Side-chain changes in a nanobody designed against Cmr5

The target was the CRISPR type III-B/RAMP module-associated protein Cmr5 from Bacteroidota, or possibly one domain of it: MVTEEEKEEISKKVSFDFEKLKGFISENEDFVKKDASAGIFSLGVLVHLVFSMQQANLGSTPFEKKLKGLHIASRDVERIYTEAVEKINQYSYQNTYKDLREFIADKLSTHKKEIEKMSNQEISFNFVCGLELGRKFKS

The starting nanobody, numbered sequentially along its chain, was: QVQLQESGGGLVQAGGSLRLSCAASGNISSIKGMGWYRQAPGKEREFVAGIGRRFTVYADSVKGRFTISRDNAKNTVYLQMNSLKPEDTAVYYCAALISNDKNDYWGQGTQVTVSS

Folding the sequences together gives this model.
């Protein structure tokens, strides 16, 4: 049985404020100026939210264990997105993160060729920064 | 086209401090950000800290203990490591983020060993 205090804590852990993310991207244009880079950074944020959902609902982060230690190449980006969306749907949060999911999908599909030209280092850095900074974008 | 040189590693007792440096040379105007990664024996390389023009970011395992900073005049990024633990033992690598370049840019690595 989940108490009202526990429901409040879960809500805080899985909250997201898209305006905060857009503000960060705007303020850090040298870093995420390319729409491809903004997409990959935002994918990291989405994955952070998946970790938060898993921790809040399962007490563990099985998707995090799967991703920990990976070096992210361009070919992994679409797969990571697909897996993250599947987890969101599995936990019934598809409406909560709709704007973020659509933003990411638009950037990744529109800039697919640009992503293919990016180094593993550029992809991994953008992704891990989004992952580690994801808590900044909670409501 | 960008060269990175780490320094400052060594042996230190738990609770101690070290300061790593990463000097960048070559086409440094193309660098959009820099970061530190580490690799312990038998483990995959992991992110430690990153720095961009307006932000820093840290892995949860080092947050509050490590500080990344830069000296633009020297084109050098620093990692101040405080309250070191044996689990921080690893080879530390500096990395540079360069847009529109397929190449990865790493330093040679510097060993940090934290004894109990």
């Amino acid at each position: 049985m989940v108490t009202e205090e526990e429901k409040e804590e879960i809500s805080k852990k899985v909250s997201f404020d898209f305006e905060k993310l857009k503000g960060f991207i705007s303020e850090n244009e040298d870093f995420v100026k390319k729409d491809a880079s903004a997409g990959i950074f935002s994918l990291g944020v989405l994955v952070h939210l998946v970790f938060s959902m898993q921790q809040a609902n399962l007490g563990s982060t099985p998707f995090e264990k799967k991703l920990k230690g990976l070096h992210i190449a361009s070919r992994d980006v679409e797969r990571i997105y697909t897996e993250a969306v599947e987890k969101i749907n599995q936990y019934s949060y598809q409406n909560t993160y709709k704007d973020l999911r659509e933003f990411i999908a638009d950037k990744l599909s529109t800039h697919k060729k640009e992503i293919e030209k990016m180094s593993n280092q550029e992809i991994s850095f953008n992704f891990v920064c989004g992952l580690e900074l994801g808590r900044k974008f909670k409501s | 086209q960008v060269q990175l040189q780490e320094s400052g590693g060594g042996l230190v007792q738990a609770g101690g401090s070290l300061r790593l440096s990463c000097a960048a040379s070559g086409n440094i105007s193309s660098i959009k950000g820099m970061g530190w990664y580490r690799q312990a024996p038998g483990k995959e390389r992991e992110f430690v800290a990153g720095i961009g023009r307006r932000f820093t970011v840290y892995a949860d395992s080092v947050k509050g203990r490590f500080t990344i900073s830069r000296d633009n005049a020297k084109n050098t990024v620093y990692l101040q490591m405080n309250s070191l633990k044996p689990e921080d033992t690893a080879v530390y690598y500096c990395a540079a983020l360069i847009s529109n370049d397929k190449n990865d840019y790493w330093g040679q690595g510097t060993q940090v060993t934290v004894s109990s």

All structures and binding outcomes described here were predicted computationally, and none was measured.

The first trial changed the nanobody's Ile98 to Val in CDR3, and the variant scored about level with the starting design, which remained the working design. Both side chains only grazed the target's Glu122, so the lost carbon probably contributed little. Nearby, the nanobody's Phe55 gained a contact with the target's Cys129, without evident benefit.

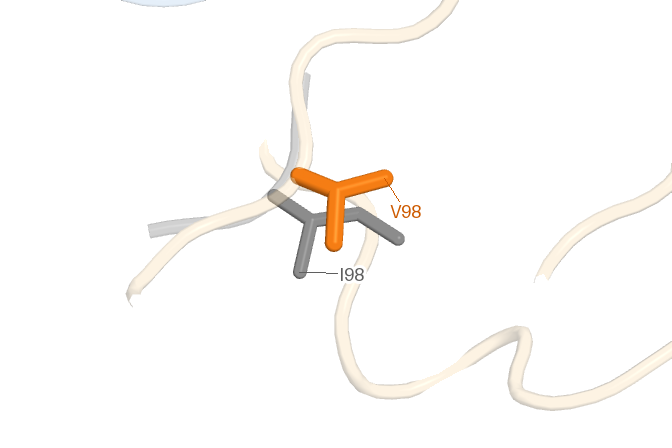
Ile98 to Val, with the old side chain in gray and the new in orange; target residues, blue in the close-ups, are too distant to be drawn here. Here and below, any dashes link polar atoms that lie close in one sampled model; the discussion ignores those that don't recur across predictions.

Changing Ser99 to Asn, also in CDR3, left the ranking essentially unchanged, and serine was kept. Serine hydrogen-bonded to the target's Glu122, whereas asparagine bonded to and lay against the target's Lys34. One polar interaction appeared to substitute for the other.

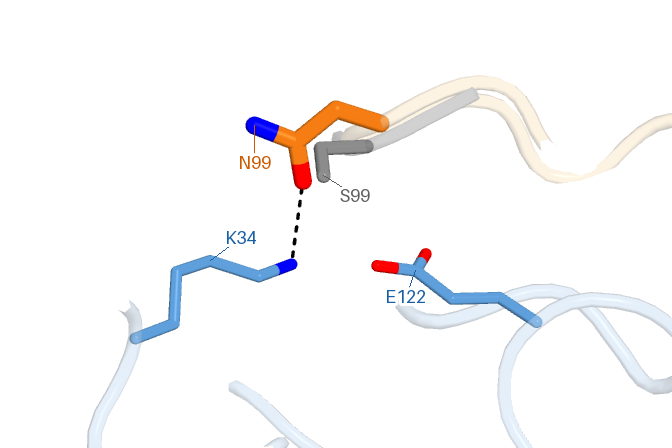
Ser99 to Asn, with target residues Lys34 and Glu122.

Lys32 to Arg in CDR1 was predicted to strengthen binding and entered the working design. Lysine had made only marginal contact with the target's Asp30. Arginine hydrogen-bonded to that residue's backbone and rested against the target's Lys33. Its longer reach and additional hydrogen-bond donors may explain the gain.

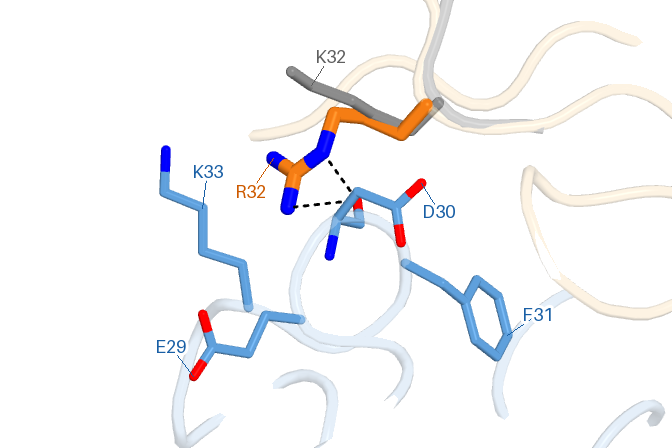
Lys32 to Arg, with target residues Asp30, Phe31 and Lys33.

Val57 to Asp in CDR2 ranked far lower and was discarded. Valine had sat against the target's Cys129, Glu132 and Leu133. The variant could not be placed reliably on the target, so its contacts were unknown. A carboxylate would plausibly be unfavorable on this partly nonpolar patch, especially beside the negative charge of Glu132.

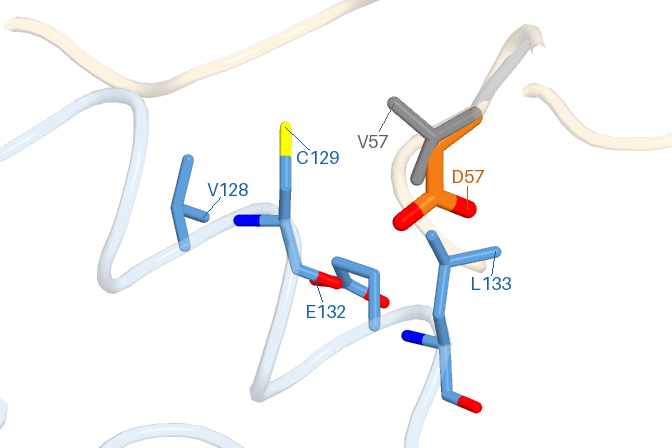
Val57 to Asp, overlaid on the earlier design's pose, with target residues Cys129, Glu132 and Leu133.

The change of Leu97 to Ile in CDR3 gave a better predicted binder and was carried forward. Leucine had contacted the target's Phe31, Glu122 and Phe125. Isoleucine retained the latter two and exchanged Phe31 for Gln121. The side chains are equal in size, so branching closer to the backbone may have fitted this helical surface better.

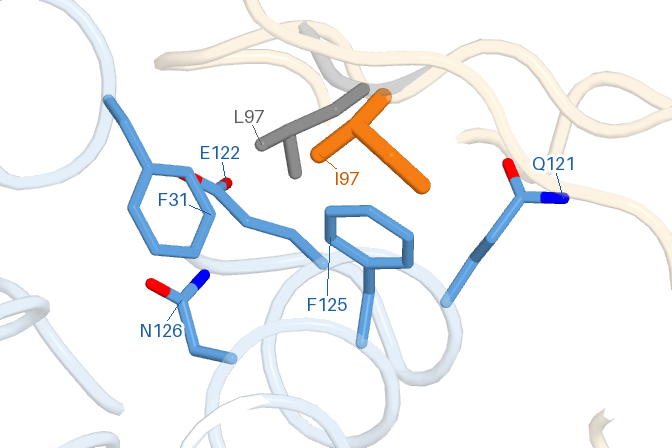
Leu97 to Ile, with target residues Phe31, Gln121, Glu122 and Phe125.

With Gly33 changed to Ala in CDR1, the variant scored above the working design and replaced it. Glycine had no consistent contact with the target, while the alanine methyl group met the target's Phe31 and Phe125. It probably filled a small hydrophobic gap beside these rings.

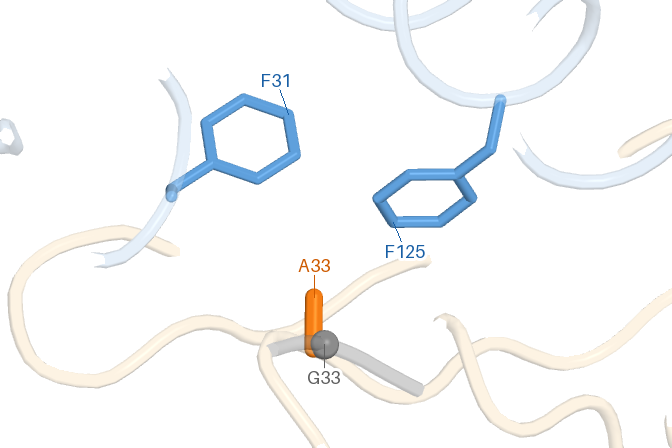
Gly33 to Ala, with target residues Phe31 and Phe125.

Phe55 to Leu in CDR2 was predicted to weaken binding, and phenylalanine was retained. Leucine still reached the target's Phe24 and Phe31, but the nanobody's Ala33 lost its contact with Phe31. The broad aromatic ring may have held this hydrophobic cluster together better than the smaller aliphatic side chain.

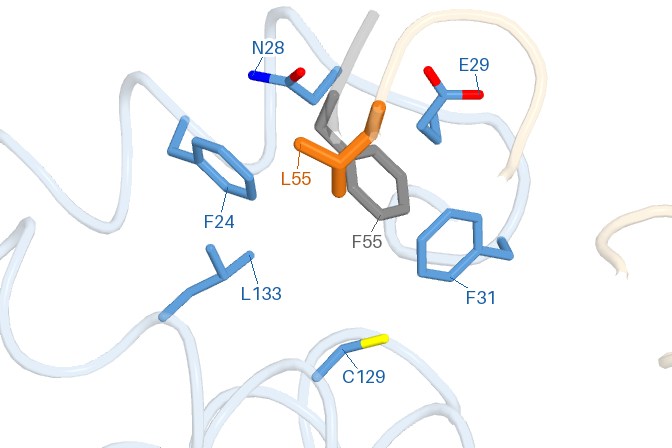
Phe55 to Leu, with target residues including Phe24 and Phe31.

Gly35 to Gln, at the end of CDR1, scored far below the working design and was dropped. Glycine lay at the edge of contact with the target's Phe125, and glutamine pressed against it. The nanobody gained contacts from Phe55 to the target's Cys129, from Val57 to Phe125 and from Asp104 to the Asn120 backbone. However, its Ala33, Phe47 and Phe55 lost the target's Phe31, Glu132 and Phe24, respectively. This rearrangement suggested that the added polar side chain had displaced the surrounding packing.

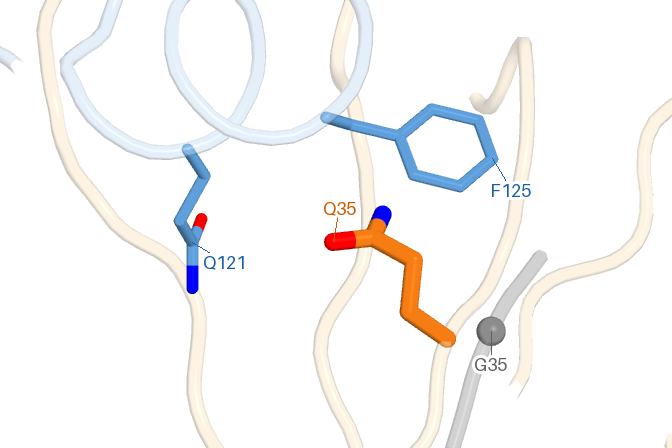
Gly35 to Gln, with target residues Gln121 and Phe125.

Returning Ile97 to Leu produced a poorer predicted binder, so isoleucine stayed. Leucine again touched the target's Phe31 in place of Gln121, and the nanobody's framework residue Phe47 lost contact with the target's Phe125. The preference for isoleucine therefore held with Ala33 present.

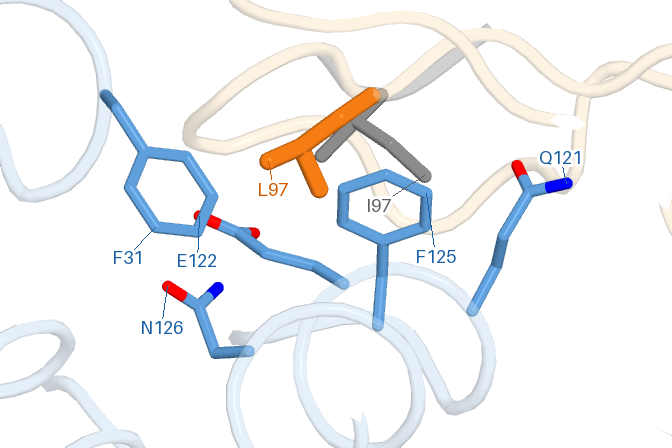
Ile97 to Leu, with target residues Phe31, Gln121, Glu122 and Phe125.

Arg54 to Tyr in CDR2 ranked alongside the working design and was not adopted. Arginine skimmed the target's Glu27 and Asn28, and tyrosine skimmed these and Asp30. With such peripheral contact, neither the charge nor the ring seemed to offer an advantage.

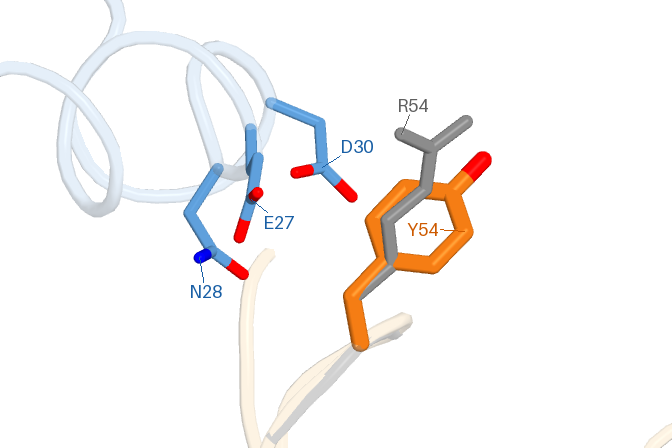
Arg54 to Tyr, with target residues Glu27, Asn28 and Asp30.

When Lys102 in CDR3 was changed to Trp, the variant ranked lower and was set aside. Both residues lay against the target's Lys117, but only lysine hydrogen-bonded to the backbone of the target's Glu116. A flexible, positively charged donor probably suited this helix end better than a bulky ring.

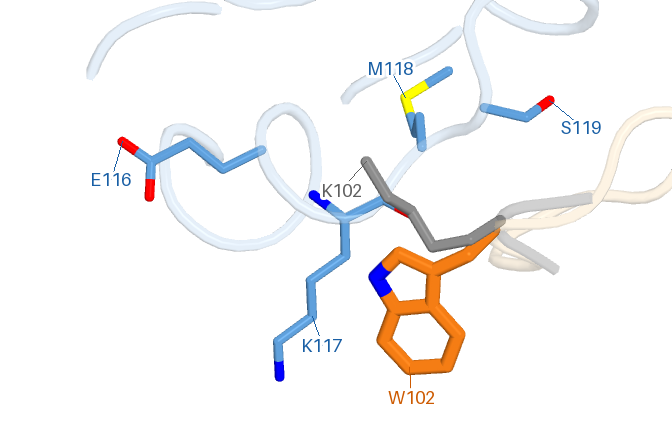
Lys102 to Trp, with target residues including Glu116 and Lys117.

The CDR3 change Asp104 to Glu made no clear difference to predicted binding, and aspartate remained. Each residue contacted the target's Gln121 and hydrogen-bonded to its backbone. The site evidently accommodated a longer acidic side chain without gaining from it.

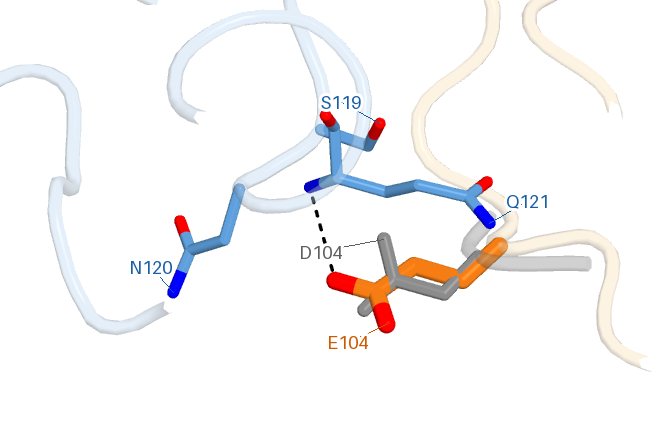
Asp104 to Glu, with target residues Ser119, Asn120 and Gln121.

Ala96 to Gln in CDR3 gave a much poorer predicted binder and was rejected. Both residues made only slight contact with the target's Gln121, although the nanobody's Phe47 lost its contact with the target's Glu132. The contacts did not explain so large a decline. Crowding within the nanobody, at the base of the loop, was one possibility.

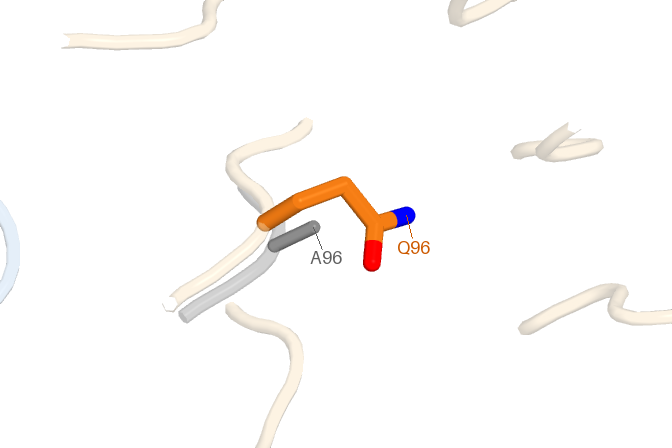
Ala96 to Gln, with no target residue near enough to be drawn.

Asp104 to Tyr was predicted to weaken binding greatly, leaving the working design as it was. Tyrosine still contacted the target's Gln121 but lacked the hydrogen bond to its backbone. The bonds from the nanobody's Ser99 to the target's Glu122 and from the nanobody's Tyr105 backbone to Gln121 also disappeared. Since glutamate had been tolerated, the ring's bulk or the missing carboxylate probably disrupted this polar network.

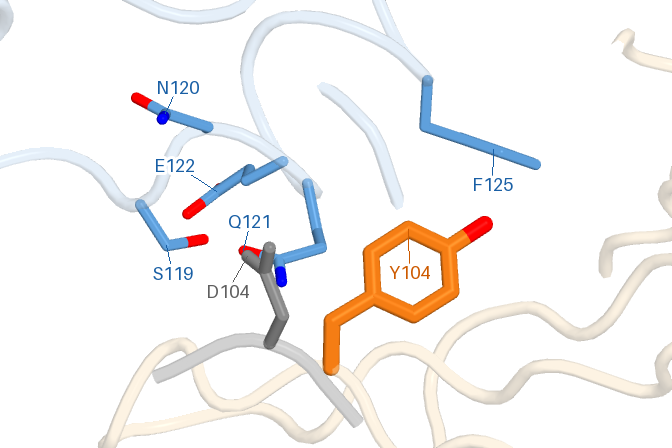
Asp104 to Tyr, with target residues including Gln121 and Glu122.

Gly35 to Ser scored below the working design, and glycine was kept. Serine made fuller contact with the target's Phe125, which the nanobody's Phe55 now also reached, and the nanobody's Asp101 formed a backbone-to-backbone hydrogen bond with the target's Ser119. As with glutamine, however, the nanobody's Ala33 lost the target's Phe31. The greater penalty for the larger side chain suggested that space here was limited.

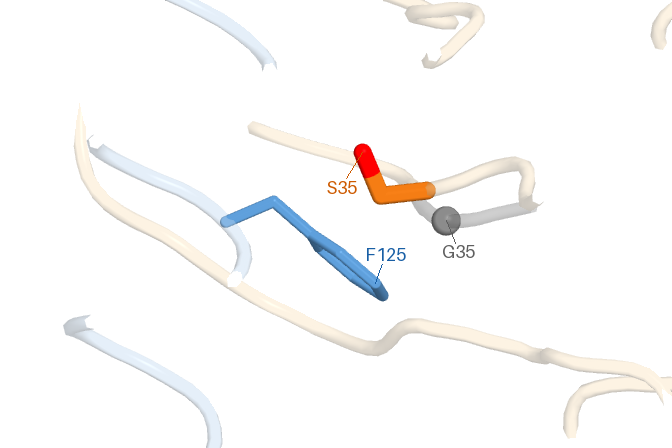
Gly35 to Ser, with target residue Phe125.

The best design overall combined Lys32 to Arg, Gly33 to Ala and Leu97 to Ile. It ranked far higher than the starting design, and its interface was predicted with confidence. Its sequence was: QVQLQESGGGLVQAGGSLRLSCAASGNISSIRAMGWYRQAPGKEREFVAGIGRRFTVYADSVKGRFTISRDNAKNTVYLQMNSLKPEDTAVYYCAAIISNDKNDYWGQGTQVTVSS

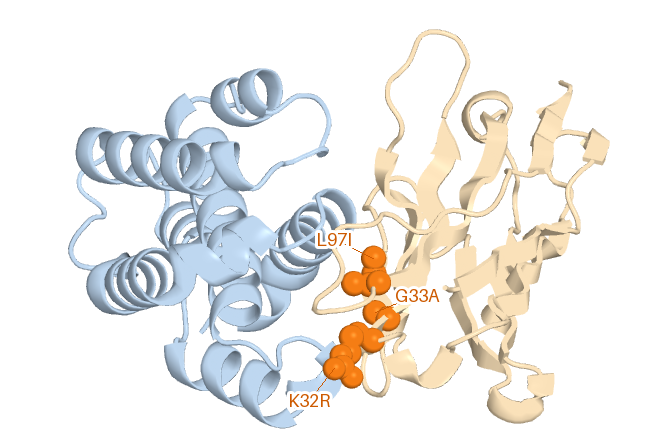
The final complex, with the target in pale blue, the nanobody in pale orange and the side chains that differ from the start as orange spheres.

Taken together, the predictions favored closely fitted nonpolar side chains against the target's Phe24, Phe31, Phe125 and Leu133. In the nanobody, these were a small alanine at 33, an aromatic ring at 55, valine at 57 and isoleucine at 97, supported by Phe47. At the polar edge, the predictions favored lysine at 102 for the target's Glu116 backbone and either acidic residue at 104 for its Gln121. The nanobody's Asp60 also formed a salt bridge with the target's Arg135, though this was not tested. Arginine was preferred at 32, but in the final model it sat near the like charge of the target's Lys33 without its earlier hydrogen bond, so the reason remained uncertain.

Nanobody positions 54, 98 and 99 tolerated the alternatives tried. The predictions argued against a negative charge at 57, bulky aromatics at 102 or 104, and enlarging Gly35 or Ala96. New contacts were not favored when they came at the expense of the packing around the target's Phe31.